A binder at this site must cover exposed hydrophobic side chains while also accommodating the charged groups around them, which are costly to strip of water. The target is a PIN domain-containing protein from a Candidatus Woesearchaeota archaeon, and its largely helical site sets tyrosines, a phenylalanine and an isoleucine among glutamates and lysines.

Target sequence: MNYFFDTYALIELIEGNEQYKKYFSETVITLRDNLAEMYYFLLKTYGEKKALFYCEKFSRIVVDFPLSAISKAMLFRYANKKKKLSYIDSFGYTYALEHDLAFVTGDRAFKGMKNVEIVR

Starting nanobody: EVQLVESGGGLVQPGGSLRLSCAASGRTDSTYAMGWFRQAPGKGRELVASIILRSGRTYYPDSVEGRFTISRDNAKRMVYLQMNSLRAEDTAVYYCAARALGGRSVGLDYWGQGTQVTVSS

Co-folded model of the target and the binder:
């Protein structure tokens, strides 16, 4: 099974949340922007050394978000504007949906959407 | 929409102790981590302690390790900084900060107004 981790999921994996153990043997990907958000969170919480370590570790699972995918992502965000989805989560979710990946997040705004696993 | 109020600062002699408190109110349900930063005159803000609210995992830079302890009381929505063996270089304004983790709010910072700690003979 192939999974897309948003920033929340990346942080929970780093923090050792037991509910994320099932993903340890699975293929996981993310976007560069999710890694940037992760880096900033880690920088403010643990300092630069830990932020750099995990940024380098997870750089291996970053995939490119193609320019051709922008319109679909932004139309999705517009259609769901009342949910106030982040710019980055709209990229991640529509990427996951396009590639038949499970979108792993802690954001309940995605409850009931296709291909979503909400894990908190 | 998280409000943070620090208290407990003051004047203390070298080698002394102070306990800072931070009360969080408002929409705290997405708050994932809290921490303490300090800023001496003419210097940038420096992280001195952080805690992950769910797990209780903590972090300290070398400059305060072994002397400062962060703790939390999730039921009271409080975070504390116990500062022992204080030195003149610990003199600063101390800020409580909260970090949300969740969809639209990932990486947001909320800050208190700060409390002065002065270590002087």

All structures and outcomes here come from computation, not from experiment. Numbering is sequential along each chain and follows no antibody scheme. Residues belong to the nanobody unless labelled as the target's.

## Variant 1: Position 107

Gly107Pro replaces a CDR3 glycine whose backbone hydrogen-bonds to target Lys44. Predicted affinity decreases sharply, and no reliable binding pose emerges. Proline's ring may force the loop into an unsuitable shape. The starting nanobody remains the best design so far.

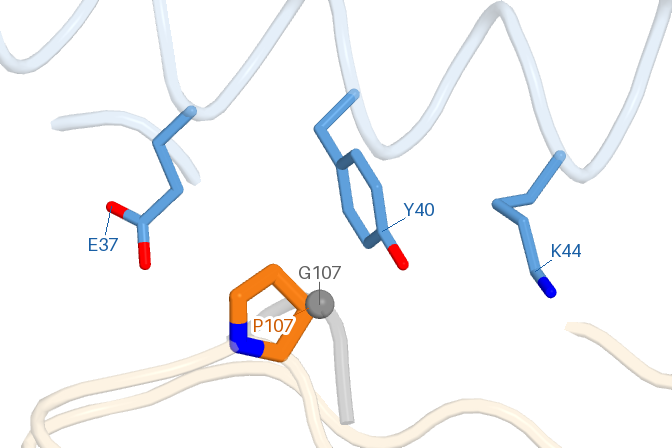
Gly107Pro near target Glu37, Tyr40 and Lys44, with the old residue gray, the new orange and the target's blue. Only one of the repeated predictions is pictured each time, with dashes for its possible hydrogen bonds; the text follows the consensus of the predictions, so the two can differ.

## Variant 2: Position 32

In CDR1, Tyr32Phe removes the hydroxyl from a residue that rests against target Ile11, Glu12, Glu15 and Phe41 and hydrogen-bonds to that Glu12. The variant ranks far worse, and its placement is uncertain. Since the ring survives, the hydroxyl probably matters.

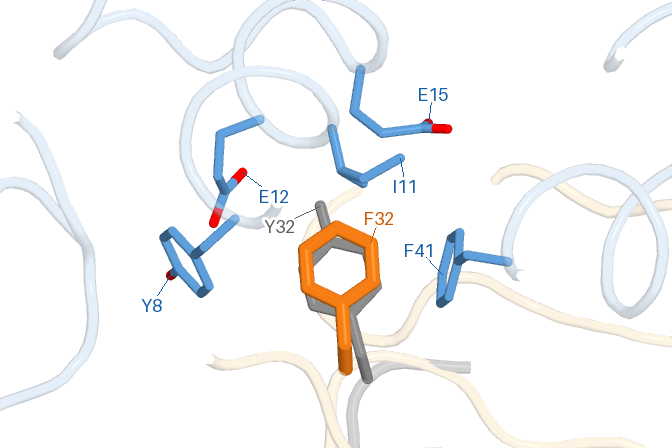
Tyr32Phe among target Tyr8, Ile11, Glu12, Glu15 and Phe41.

## Variant 3: Backbone partners

Ser50Gly, Arg57His and Tyr59Phe in CDR2 join Arg99Ala in CDR3. The old residues hydrogen-bond to the target backbone at Thr45, Glu15, Tyr46 and Lys44, respectively. Predicted affinity is much lower. With simultaneous swaps and no dependable structure, none can be singled out.

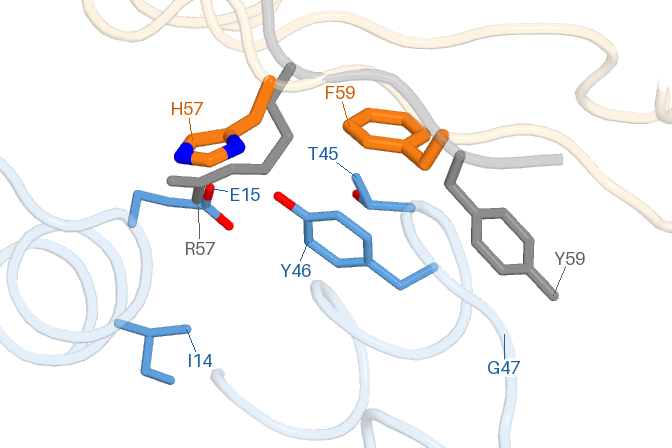
Tyr59Phe and Arg57His near target Glu15, Thr45 and Tyr46.

## Variant 4: Position 101

Leu101His alters a CDR3 side chain nestled against target Tyr8, Ile11 and Phe41. This is expected to be a far weaker binder. Its contacts are unresolved, but polar histidine likely suits this hydrophobic patch poorly.

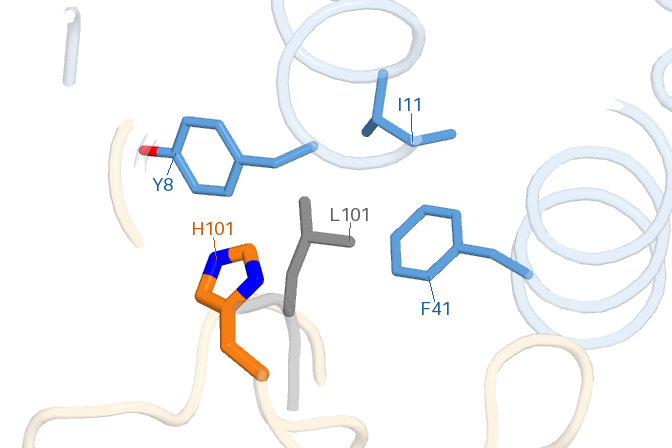
Leu101His, overlaid on the earlier pose, with target Tyr8, Ile11 and Phe41.

## Variant 5: Tyrosine at 57

Arg57Tyr replaces the CDR2 arginine that lies along target Glu15, forming a salt bridge with its side chain and a hydrogen bond with its backbone. Predicted affinity decreases steeply, leaving no trustworthy pose. A neutral ring presumably cannot stand in for the charged guanidinium group.

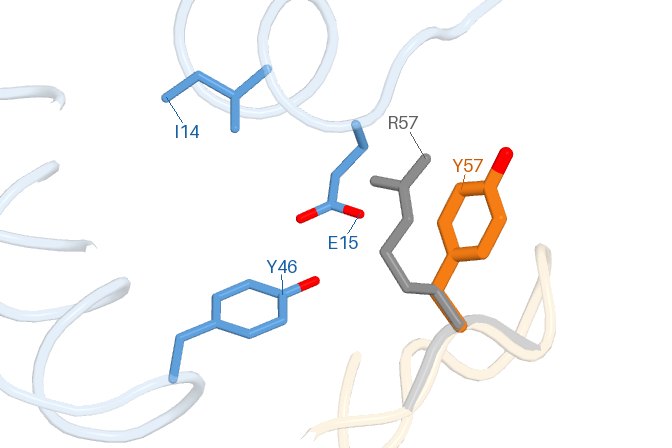
Arg57Tyr, overlaid on the earlier pose, with target Ile14, Glu15 and Tyr46.

## Variant 6: Methionine at 57

Arg57Met offers target Glu15 a flexible, uncharged chain instead. It ranks far worse than the start and cannot be placed reliably. Length and flexibility apparently do not compensate for arginine's charge and hydrogen bonding.

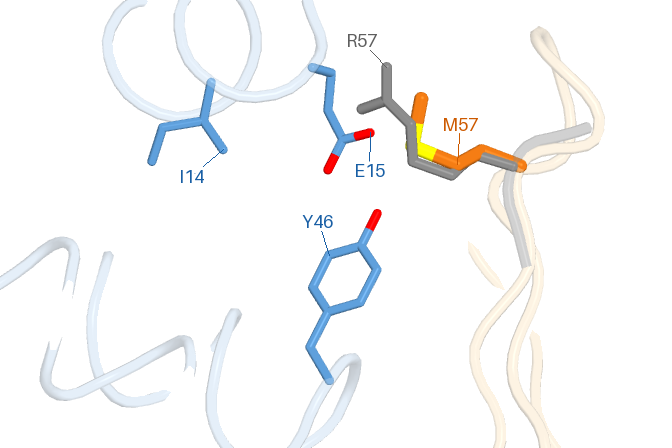
Arg57Met, overlaid on the earlier pose, with target Ile14, Glu15 and Tyr46.

## Variant 7: Alanines in CDR3

Gly103Ala changes a glycine that grazes target Ser86, Asp89 and Asp107, while Leu108Ala shortens a leucine that brushes target Lys44. Predicted affinity is far lower, with no clear pose. Such faint contacts do not explain the loss; loop shape might.

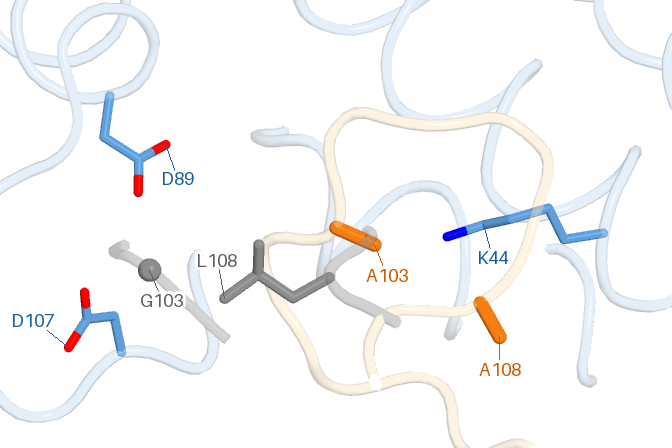
Gly103Ala and Leu108Ala, overlaid on the earlier pose, with target Lys44, Asp89 and Asp107.

## Variant 8: Shifting a charge

Ser55Lys adds a CDR2 charge at the fringe of target Glu15, and Arg57Asn removes that glutamate's salt-bridge partner. The pair ranks far worse. The geometry is uncertain, but a nearby lysine seems unable to replace Arg57.

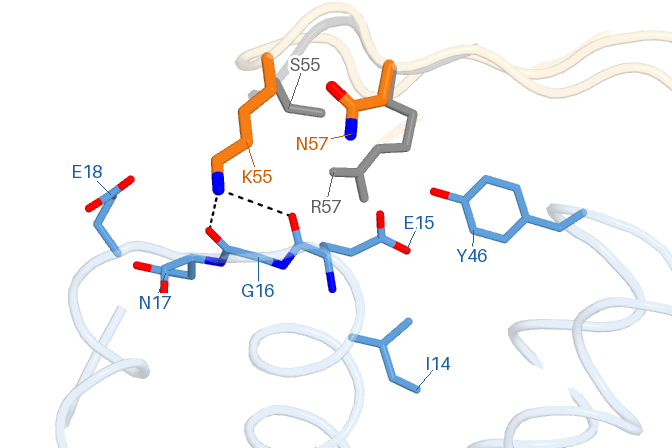
Arg57Asn and Ser55Lys near target Glu15, Asn17, Glu18 and Tyr46.

## Variant 9: Positions 54 and 107

Arg54Trp replaces a CDR2 arginine salt-bridged to target Glu12, and Gly107Val replaces the glycine bonded to target Lys44. Predicted affinity decreases greatly, and the complex is poorly defined. Added bulk at either position could be responsible.

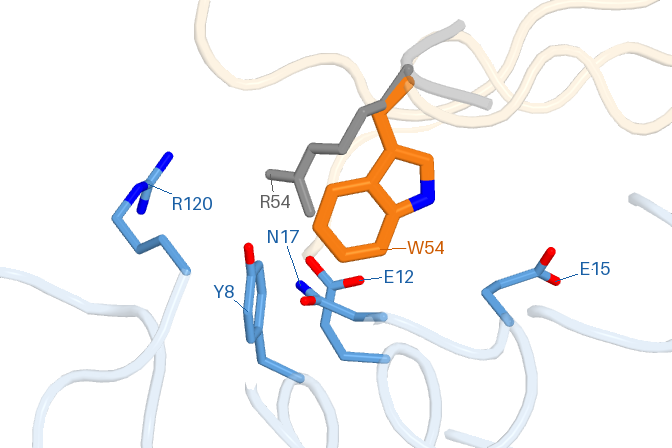
Arg54Trp, overlaid on the earlier pose, with target Tyr8, Glu12 and Arg120.

## Variant 10: Nonpolar side chains

Ile52Val and Arg54Val in CDR2 accompany Arg99Phe and Val106Ile in CDR3. Beforehand, Ile52 touches target Glu15 and Tyr46, Arg54 pairs with target Glu12, Arg99 bonds to target Lys44, and Val106 meets target Thr7 and Glu37. Predicted affinity is about unchanged, so the starting design stays.

Phe99 settles against target Phe41, Lys44 and Thr45, and Ile106 retains target Glu37. Val52 loosens, Val54 has no lasting contact, and Gly107 loses its hydrogen bond. The new aromatic packing may offset these losses.

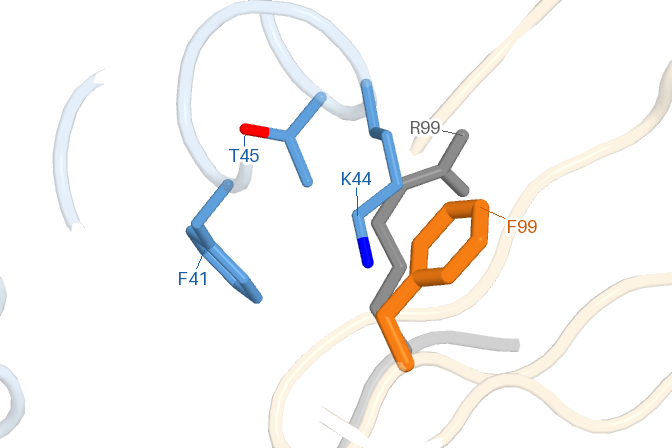
Arg99Phe beside target Phe41, Lys44 and Thr45.

## Variant 11: Position 104

Arg104Glu reverses the charge of a CDR3 arginine lying against target Lys84, which is also positive. The result is expected to be a much weaker binder, with no convincing pose. Simple charge pairing would suggest the opposite, so the contacts leave this unexplained.

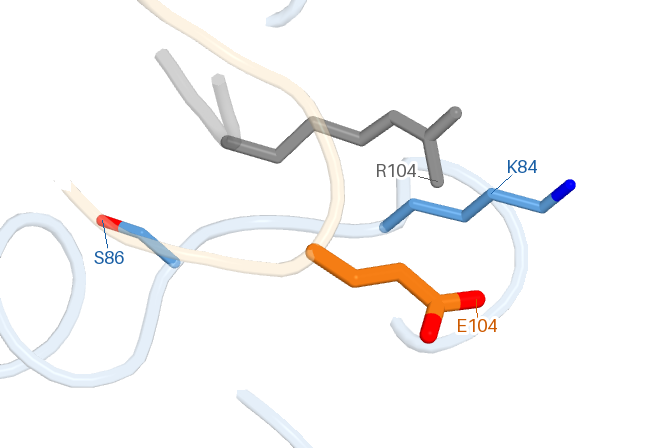
Arg104Glu, overlaid on the earlier pose, with target Lys84 and Ser86.

## Variant 12: Glutamine at 32

Tyr32Gln puts an amide where tyrosine bonds to target Glu12 and covers target Ile11 and Phe41. It ranks far worse, and its contacts cannot be assigned. Together with Tyr32Phe, this suggests that both ring and hydroxyl are needed.

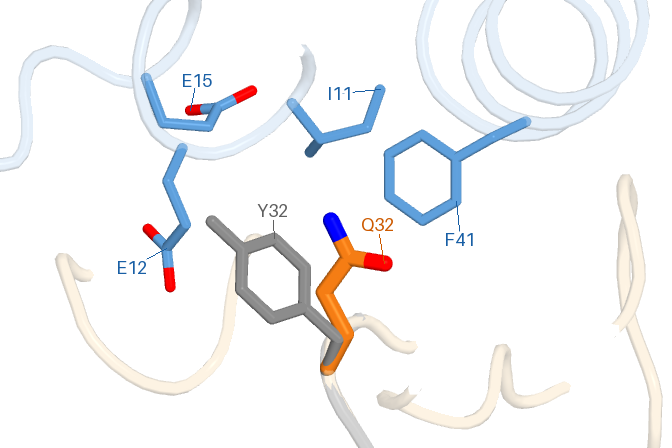
Tyr32Gln, overlaid on the earlier pose, with target Ile11, Glu12, Glu15 and Phe41.

## Variant 13: Across CDR2 and CDR3

Arg57Gly and Tyr59Trp change the partners of target Glu15 and Tyr46. Leu101Asn changes the leucine on the hydrophobic patch, and Gly103Asp adds an acid near target Asp89 and Asp107. Predicted affinity is much lower, with no settled pose. A lost salt bridge, poorer packing and charge repulsion are all plausible causes.

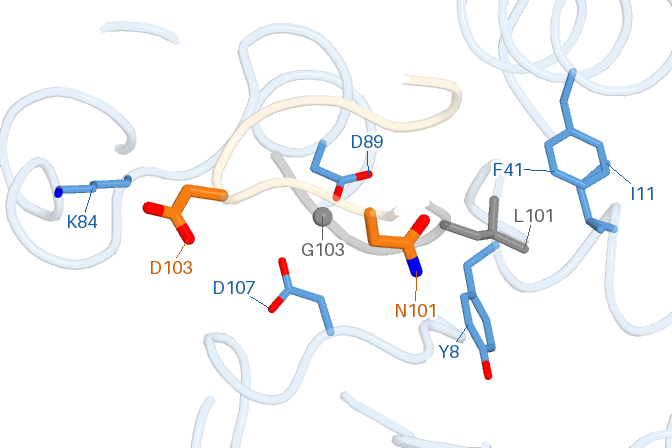
Leu101Asn and Gly103Asp, overlaid on the earlier pose, with target Ile11, Phe41, Asp89 and Asp107.

## Variant 14: Positions 59 and 107

Tyr59Phe trims a tyrosine that leans on target Tyr46 and bonds to its backbone, while Gly107Ser replaces the glycine bonded to target Lys44. Predicted affinity increases, making this the best design so far.

Phe59 still contacts target Tyr46, Ser107 has no persistent partner, and Arg99 gains contact with target Phe41. Both old hydrogen bonds appear dispensable. Packing may have improved, though neither swap can be credited alone.

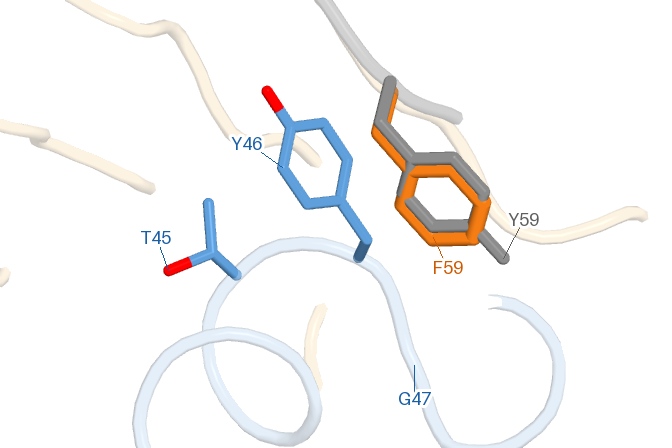
Tyr59Phe beside target Thr45, Tyr46 and Gly47.

## Variant 15: Position 106

Val106Thr introduces a hydroxyl where valine now touches target Glu37 and bonds to it through the backbone. The variant ranks better than variant 14 and is carried forward.

Thr106 keeps the backbone bond and adds a side-chain hydrogen bond to target Glu37. Elsewhere, Tyr32 reaches target Tyr8, and Ser105 bonds to target Asp89. Threonine probably suits the neighboring carboxylate because it offers a donor while preserving valine's branched shape.

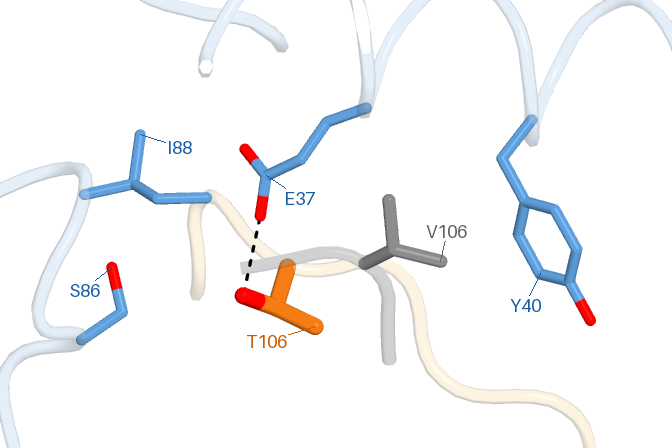
Val106Thr near target Glu37, Tyr40, Ser86 and Ile88.

## Variant 16: Position 99

Arg99Phe, this time alone, replaces an arginine now resting on target Phe41 and Lys44. Predicted affinity is higher than for variant 15, and the swap is kept.

The ring lies against target Lys44 and Thr45. Gly103 gains a backbone bond to target Asp107, while the side-chain bonds of Ser105 and Thr106 disappear. Phenylalanine likely supplies packing without putting a positive charge beside the target's lysine.

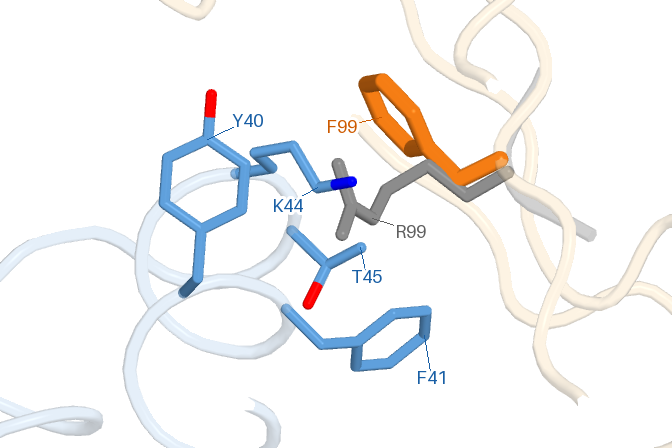
Arg99Phe among target Tyr40, Phe41, Lys44 and Thr45.

## Variant 17: Swaps in each CDR

Thr31Ile in CDR1 comes with Arg54Lys, Ser107Gly and Leu108Thr. Thr31 and Leu108 have no stable target contact, Arg54 now only skims target Tyr8, Glu12 and Arg120, and Ser107 grazes target Glu37. This combination is expected to be a stronger binder than variant 16 and is retained.

Lys54 hydrogen-bonds to target Tyr8 and forms a salt bridge with target Glu12. Ile31 and Thr108 make no lasting contact, the restored Gly107 brushes target Lys44, and Gly103 loses its backbone bond. Lysine's contacts may explain the gain, but no variant isolates them.

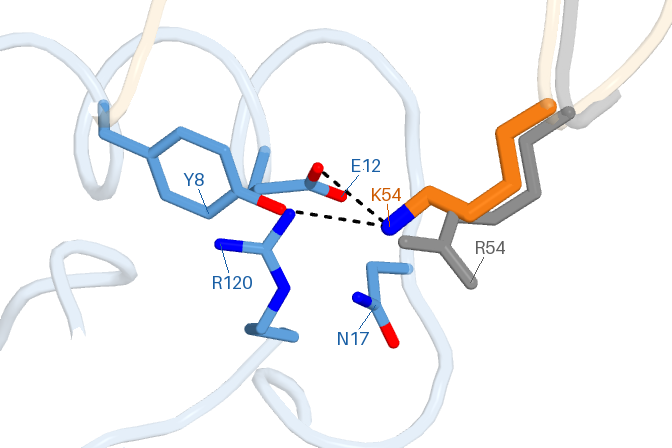
Arg54Lys near target Tyr8, Glu12, Asn17 and Arg120.

## What this target wants

Variant 17 is the best overall and ranks far better than the start, with a confidently predicted interface. It carries Thr31Ile, Arg54Lys, Tyr59Phe, Arg99Phe, Val106Thr and Leu108Thr.

Final nanobody: EVQLVESGGGLVQPGGSLRLSCAASGRTDSIYAMGWFRQAPGKGRELVASIILKSGRTFYPDSVEGRFTISRDNAKRMVYLQMNSLRAEDTAVYYCAAFALGGRSTGTDYWGQGTQVTVSS

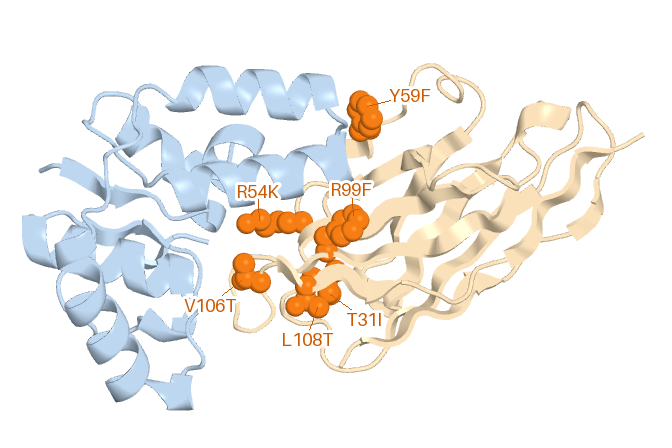
The final complex, with the target pale blue, the nanobody pale orange and side chains that differ from the start as orange spheres.

The predictions favor hydrophobic cover for the target's helices: Leu101 on target Tyr8, Ile11 and Phe41, Phe99 over target Phe41, Lys44 and Thr45, and Ile52 with an aromatic residue at 59 against target Tyr46. Around the acids, they favor donors and positive charges: Arg57 for target Glu15, and Tyr32, with both ring and hydroxyl, for target Glu12 and its hydrophobic neighbors. Lysine at 54 is supported only in combination. Threonine is preferred to valine at 106, although its side-chain bond to target Glu37 does not persist.

The predictions argue against replacing Tyr32 or Arg57, making position 101 polar, putting proline at 107, or reversing the charge of Arg104, even though it sits beside a target lysine.